Student: What is the target, and where does the binder sit?

Tutor: It is an MmcQ/YjbR family DNA-binding protein from a Chloroflexota bacterium. The binder, a nanobody, covers an acidic, loop-rich patch with some exposed hydrophobic side chains. All structures and outcomes here are model predictions, untested by experiment.

Student: The target sequence is: MPEFTHDPEMEPVLDNLMAGMPHVTKGKMFGYPGYKVNGKLAVGLFDVGLTAKVGAEKAQEVIGQPGVQAFEPMPGRVWKDWVHIVEDNLDDYAKHRALYEFAVQYVAENG

The starting nanobody, numbered sequentially along its chain, is: EVQLVESGGGLVQAGGSLRLSCVASGIGANTKYMAWYRQPPGNERDWVATIIRDRAYYADSVKGRFTVSRDNAKNTLYLQMNSLEPEDTATYYCWDLRRKIWGQGTLVTVSS

The predicted pose of the binder on its target:
């Protein structure tokens, strides 16, 4: 769907995951709901899942784990600092909480 | 790994109905994040419908005529096409939104 940029059922999931995270503000970037640190997106909705900015080193470490893949928002354009998290069951997104926390800290320190 | 195979295409008169199937197979296969696309002869692939878990979305051109559904036990996605028009003539493809894979397609021809 050309107008379908994210799964709307993921917004409450993201909100619950980010509840209580320090220094985050909910916002939008390019029409995607997400959570920002110092005005910069750390974790957001994308397509049927979530994207998180964790830096290239961390991304390389975790890509390939169940539910964690490279982030390629445009064909042929991999964003090396980011990961794309997609799970079949909504309850499984909580398994990646350490990664969301890492993303918040990473963006706070590195922008 | 995961493969998608469409079937159920064929020749049908305008006003008729067809049901397409898309079987997902392989380790970890499921139909939780799926879409249907179609490619009319000589044209680009157009979005038809998407099913995400238990919600379905449709292009305006097929809304009210097409229904997407699935059978989780069979890892099968369905597209029920009613009130078919000649403009619905296309090769129909299923698409796995999570795994980013296409099926091979099944041809639907609607004659007037």
């Amino acid at each position: 769907m050309p107008e379908f940029t994210h799964d709307p059922e993921m917004e409450p999931v993201l909100d619950n995951l980010m509840a209580g995270m320090p220094h985050v503000t909910k916002g939008k970037m390019f029409g995607y709901p997400g959570y920002k640190v110092n005005g910069k997106l750390a974790v957001g909705l994308f397509d049927v899942g979530l994207t998180a900015k964790v830096g290239a080193e961390k991304a390389q470490e975790v890509i390939g784990q169940p539910g964690v893949q490279a982030f390629e928002p445009m064909p042929g354009r991999v964003w090396k600092d980011w990961v794309h998290i997609v799970e079949d069951n909504l309850d499984d997104y909580a398994k990646h909480r350490a990664l969301y926390e890492f993303a918040v800290q990473y963006v706070a320190e590195n922008g | 790994e995961v493969q998608l195979v469409e079937s159920g295409g064929g020749l049908v008169q305008a006003g008729g109905s067809l049901r397409l199937s898309c079987v997902a197979s392989g380790i970890g296969a499921n139909t939780k994040y799926m879409a249907w696309y179609r490619q009319p002869p000589g044209n680009e692939r157009d979005w038809v419908a998407t099913i995400i878990r238990d919600r379905a979305y449709y292009a305006d051109s097929v809304k009210g005529r097409f229904t997407v559904s699935r059978d989780n036990a069979k890892n099968t996605l369905y597209l029920q096409m009613n009130s078919l028009e000649p403009e619905d003539t296309a090769t129909y493809y299923c698409w796995d939104l999570r795994r980013k894979i296409w099926g091979q397609g099944t041809l639907v021809t609607v004659s007037s």

How does the candidate N30H+R53H+D54K fare?

Tutor: In the nanobody's CDR1, N30 hydrogen-bonds to the target's D88. In CDR2, R53 forms salt bridges with D7 and E9 and touches L90, while D54 has no steady partner. The candidate ranks lower than the start, with no reliable pose. Histidine probably replaces arginine's charge poorly, though the mutations aren't separated.

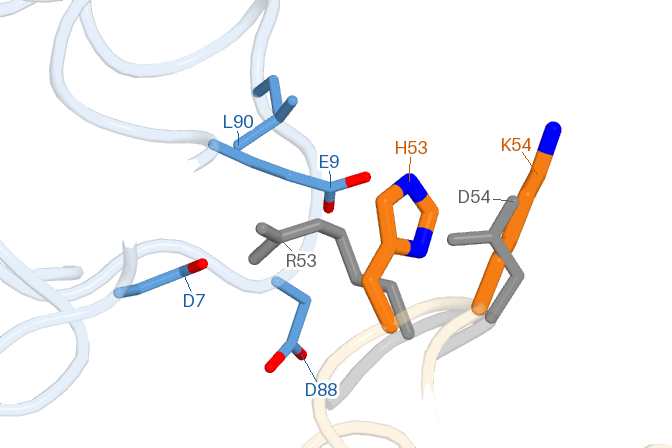
R53H and D54K laid onto the earlier pose near D7, E9, D88 and L90, with old side chains gray, new ones orange and target residues blue. In every panel, a dashed line is a polar contact in that particular model; the discussion ignores those that don't recur across predictions.

Student: What about L97F in CDR3, where leucine rests on the target's V48?

Tutor: The modelled interaction gets stronger, making this the current lead. F97 reaches F4 and D47 as well as V48, so the ring probably fills a hydrophobic gap. The nanobody's W47 and T50 also meet F4, and Y57 bonds to D7, although CDR1 loses hydrogen bonds to D88 and N89.

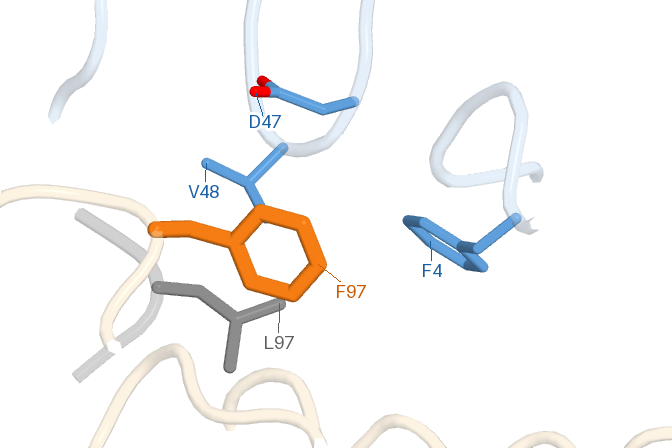
L97F beside the target's F4, D47 and V48.

Student: And T50V+R53G+R55S+F97S?

Tutor: T50 and F97 share the target's F4, while R53 and R55 both pair with E9. This scores far below the current lead and cannot be placed confidently. Stripping away charge and hydrophobic bulk together is the likely cost.

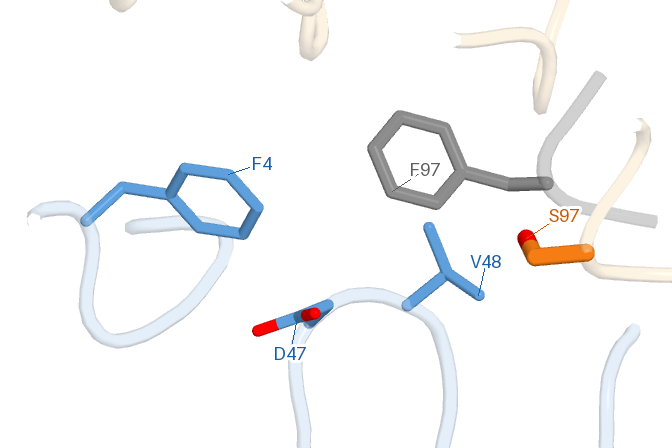
F97S near the target's F4, D47 and V48.

Student: Take Y57W. That CDR2 tyrosine lies against the target's F4 and P8 and hydrogen-bonds to D7.

Tutor: It is computed to be strongly unfavorable, leaving the pose uncertain. In these surroundings, the larger ring may fit badly, or the hydroxyl may be missed.

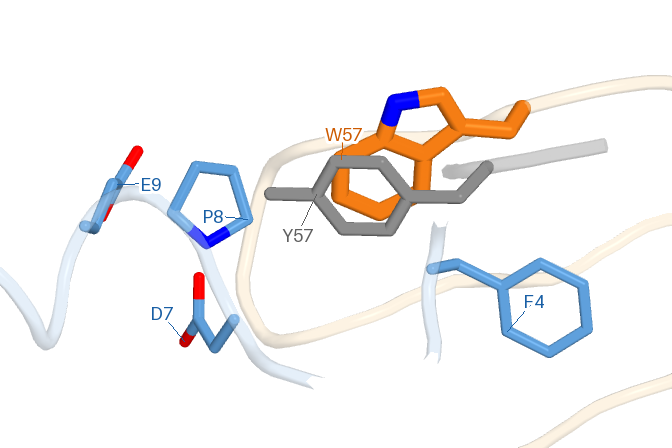
Y57W near the target's F4, D7, P8 and E9.

Student: How about G28N+D54E+F97L+K100F?

Tutor: G28 has no steady contact, D54 sits near the like-charged E9, and F97 covers F4, D47 and V48. K100, in CDR3, pairs with the target's D47 and bonds to H84. The candidate ranks much lower, without a dependable pose. Phenylalanine cannot keep that salt bridge, which may contribute.

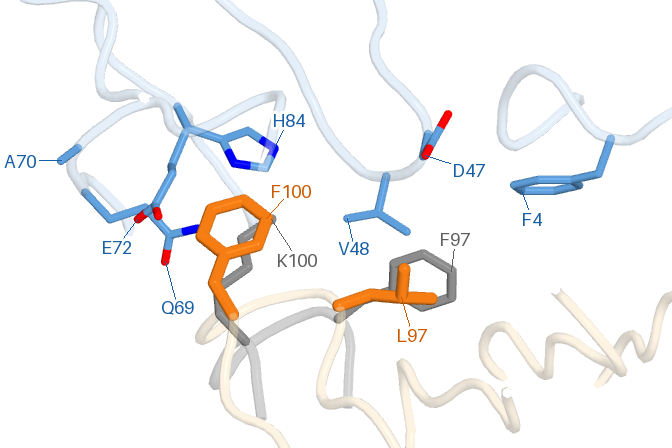
K100F and F97L near target residues including F4, D47, V48 and H84.

Student: What of D54E+A56T+K100R? D54 and K100 sit as before, and A56 has no steady partner.

Tutor: It scores far above the current lead and replaces it. R100 keeps the D47 salt bridge and lies against the target's F46, though the H84 bond goes, as do Y57's bond to D7 and Y33's contact with D88. Neither E54 nor T56 makes steady contact. Arginine's flat, charged tip and less repulsion from E9 could both help, but neither effect is isolated.

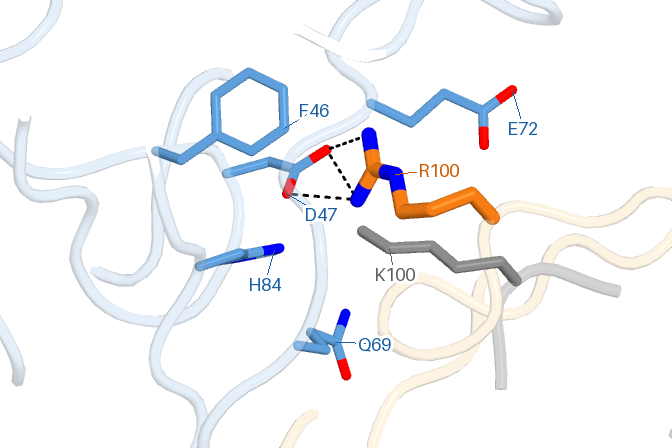
K100R near target residues including F46, D47 and H84.

Student: Now K32H+Y33L+R53Y+R98Y?

Tutor: In CDR1, K32 touches the target's D88, while Y33 contacts V48 and V86 and bonds to E87's backbone. R53 holds D7 and E9. In CDR3, R98 pairs with D88, rests on V86, and makes backbone-mediated bonds with Q69 and V86. The modelled interaction gets much weaker, and no clear pose emerges, plausibly because so many polar links change together.

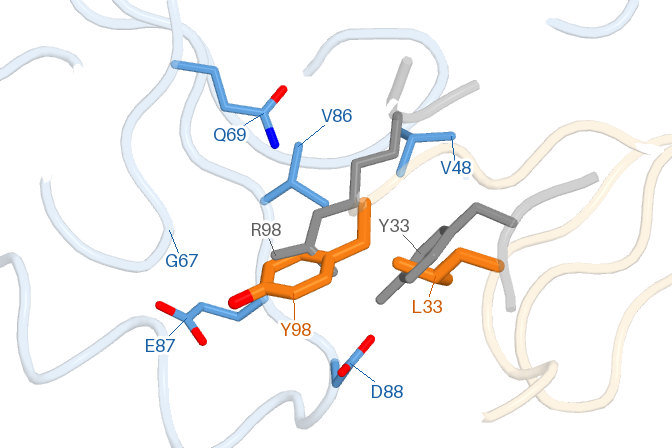
R98Y and Y33L near target residues including V48, V86, E87 and D88.

Student: And K32I+Y57W+F97L+R98H? K32, F97 and R98 sit as described, and Y57 touches the target's M1, F4 and P8.

Tutor: This ranks higher and becomes the current lead. I32 rests on D88, W57 on F4 and P8, and L97 keeps phenylalanine's partners. H98 retains Q69 and V86 but lacks the D88 salt bridge. N30 regains D88, R53 presses closer to E9, R55 moves from E9 to P8, and I52 leaves V48. Y57W alone was unfavorable and F97L undoes an earlier gain, so their effects probably depend on context.

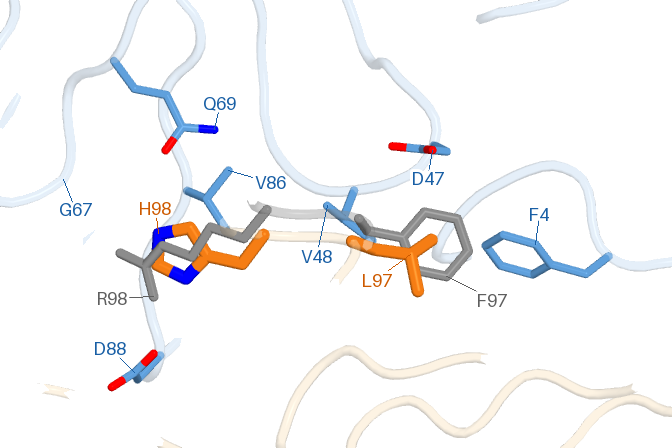
R98H and F97L near target residues including F4, V48, V86 and D88.

Student: What does H98R do, given that histidine meets the target's Q69 and V86?

Tutor: The candidate scores far below the current lead. Arginine keeps both contacts and restores the D88 salt bridge, but R53 loses its packing against E9 and L90. The compact histidine may let the whole interface seat better, so an extra salt bridge need not help.

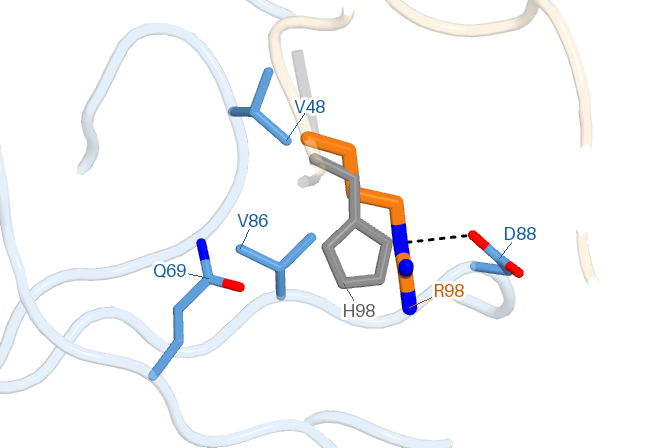
H98R beside the target's V48, Q69, V86 and D88.

Student: And I32E, where isoleucine leans on the target's D88?

Tutor: The modelled interaction gets far weaker, with no settled pose. Glutamate beside aspartate probably brings repulsion.

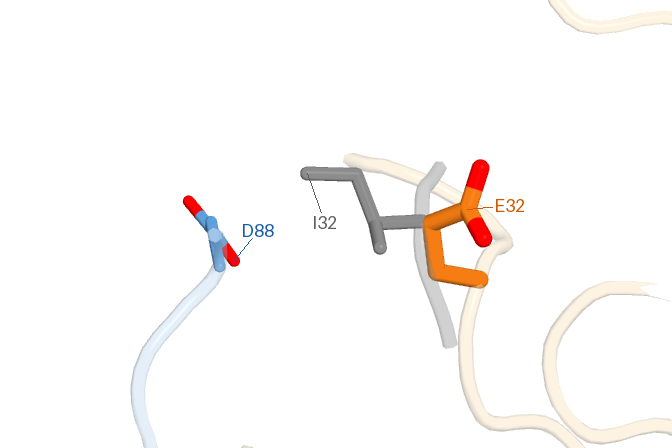
I32E beside the target's D88.

Student: Consider I32K+I52L+W57H+H98R. I32 and H98 sit as before, I52 touches the target's F4 and D7, and W57 covers F4 and P8.

Tutor: That ranks much lower, and its placement is unclear. H98R is costly even alone, and reshaping the cover over F4 may add to the loss.

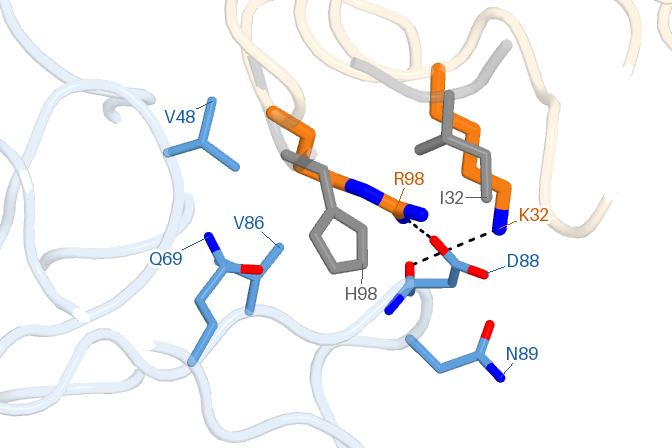
H98R and I32K near target residues including Q69, V86 and D88.

Student: What about N30F+I32R+R55M? N30 and I32 contact the target's D88, and R55 rests on P8.

Tutor: It is computed to be very unfavorable and lacks a trustworthy pose. Phenylalanine cannot supply asparagine's hydrogen bond, which is one possible cause.

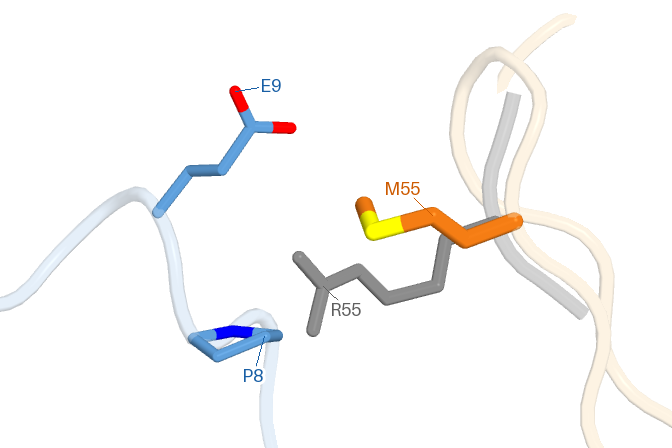
R55M laid onto the earlier pose near the target's P8 and E9.

Student: How does N30M+L97I+R100E do?

Tutor: N30 bonds to the target's D88, L97 sits among F4, D47 and V48, and R100 holds F46 and D47. The candidate falls far below the current lead, with no convincing placement. Reversing the charge facing D47 is a likely contributor.

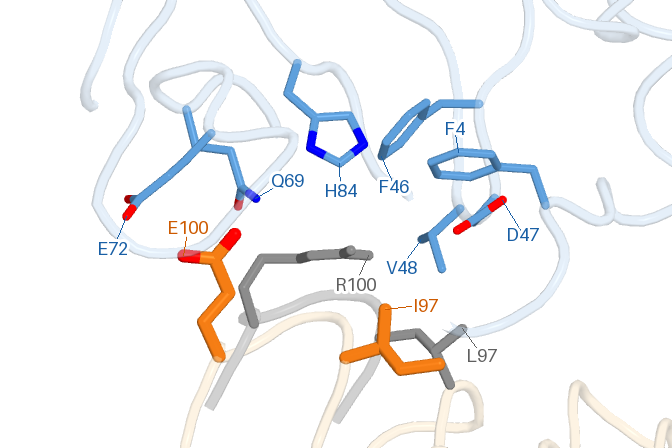
R100E and L97I near target residues including F4, F46, D47 and V48.

Student: And N30Y+R53V+R55W, at the contacts with the target's D88, the D7 and E9 pair, and P8, respectively?

Tutor: The modelled interaction gets much weaker and the pose is unresolved. Two arginines disappear beside an acidic stretch, probably spoiling the charge match.

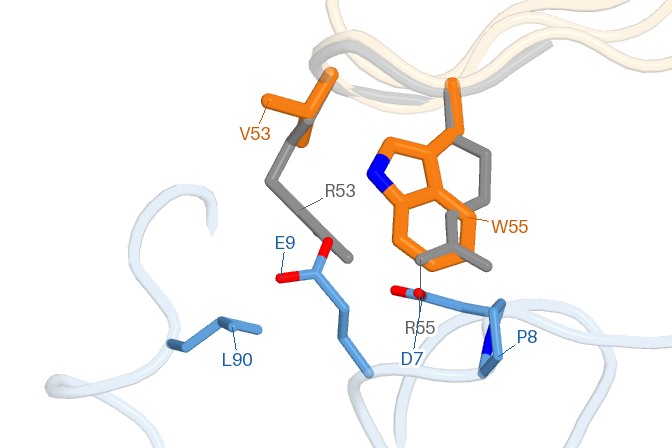
R53V and R55W laid onto the earlier pose near the target's D7, P8, E9 and L90.

Student: What of I52R+R53Y+H98F? I52 touches the target's F4 and D7, R53 pairs with D7 and E9, and H98 meets Q69 and V86.

Tutor: It ranks far lower, with no firm pose. Moving arginine one position along may not preserve its salt bridges, and it puts a charge against F4.

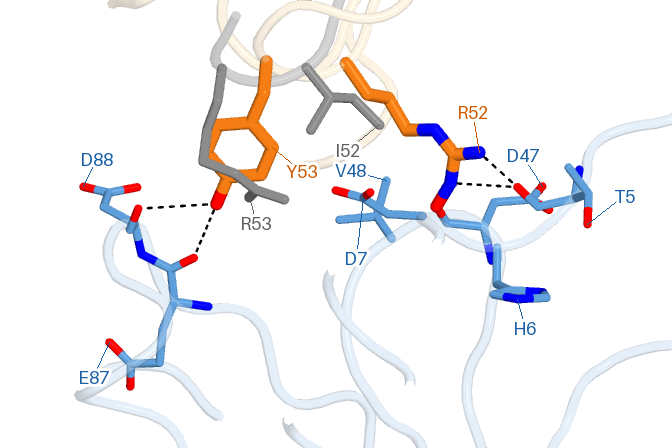
I52R and R53Y near target residues including H6, D7, D47 and V48.

Student: Take G28N+I32K+W57Y+R99N. G28 and R99 have no steady partners, I32 touches the target's D88, and W57 covers F4 and P8.

Tutor: This scores far below the current lead. The pose shifts, with Y57 keeping F4 and P8 and neither asparagine making steady contact. K32 and R55 gain salt bridges to D88 and E9 respectively, and Y33 bonds to D88. However, N30 loses its bond, and R53 again loses its packing on E9 and L90, which may matter more.

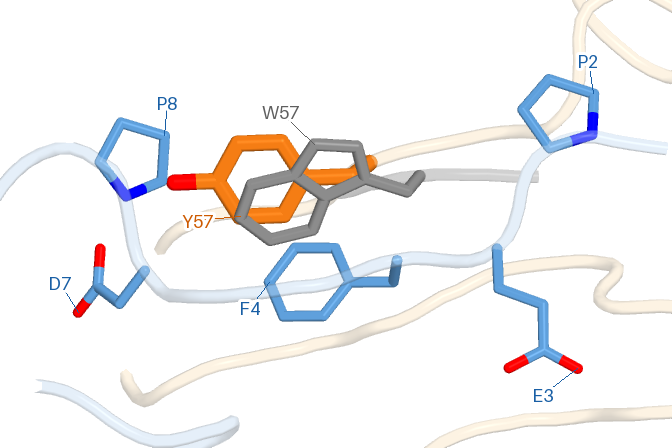
W57Y near target residues including F4, D7 and P8.

Student: How about Y33K+I52F+L97I+R100K?

Tutor: Y33 contacts the target's V48, V86 and E87, I52 and L97 flank F4, and R100 holds F46 and D47. The combination is computed to be strongly unfavorable, without a reliable pose. Disturbed hydrophobic packing is plausible, but no single mutation can be blamed.

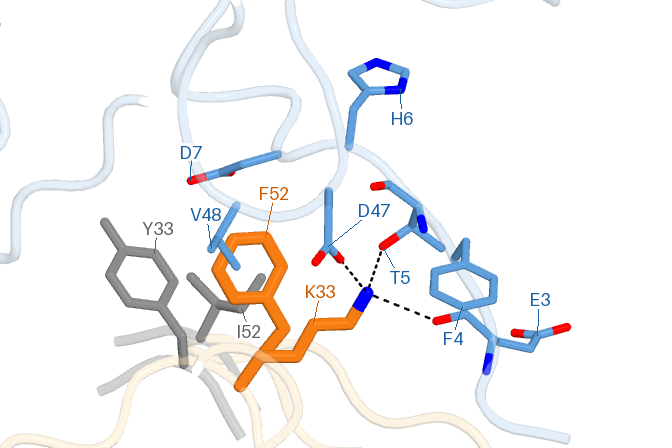
Y33K and I52F near target residues including F4, D7, D47 and V48.

Student: And R100G, at that same contact with F46 and D47?

Tutor: The modelled interaction gets far weaker, and the model cannot place the nanobody confidently. Glycine offers neither packing nor a salt bridge, suggesting that this side chain is an anchor.

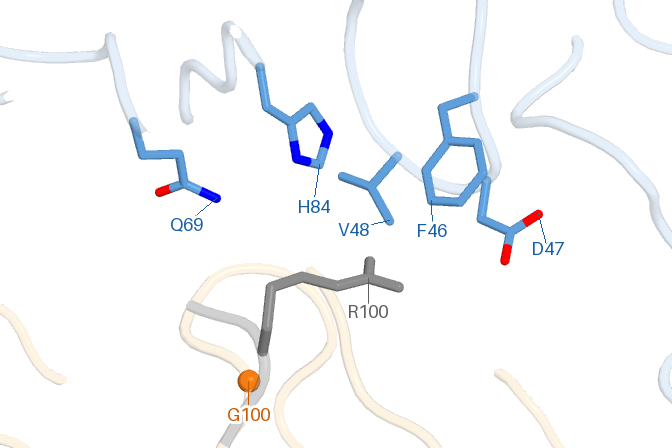
R100G near target residues including F46, D47 and V48.

Student: Which design is best overall?

Tutor: The current lead, carrying K32I+D54E+A56T+Y57W+R98H+K100R relative to the start, with leucine back at 97. It ranks far higher than the start and has a confidently predicted interface.

Its sequence is: EVQLVESGGGLVQAGGSLRLSCVASGIGANTIYMAWYRQPPGNERDWVATIIRERTWYADSVKGRFTVSRDNAKNTLYLQMNSLEPEDTATYYCWDLHRRIWGQGTLVTVSS

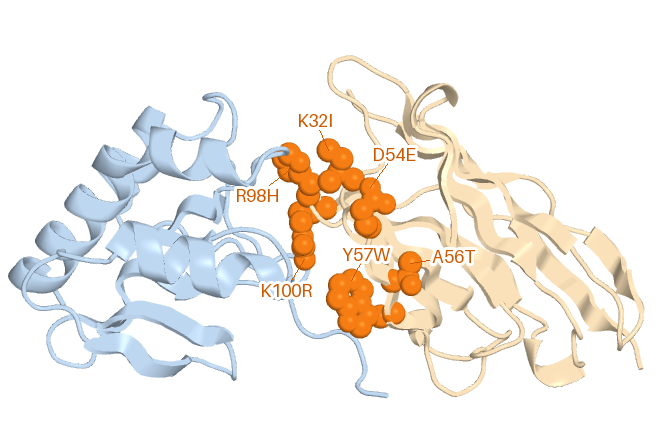
The final complex, with the target pale blue, the binder pale orange and side chains that differ from the start as orange spheres.

Student: So what does this target want from a binder?

Tutor: The predictions favor hydrophobic cover for the target's F4 and V48, supplied by the nanobody's Y33, W47, T50, I52, W57 and L97, with the best ring or chain size at 57 and 97 apparently depending on context. They favor arginine at 100 against F46 and D47, and histidine over arginine at 98 beside V86. Arginine at 53, facing D7 and E9, and a hydrogen bond from 30 to D88 also look worth keeping, though neither is tested alone. They disfavor an acid at 32, removing the side chain at 100, and gaining salt bridges at the expense of close packing.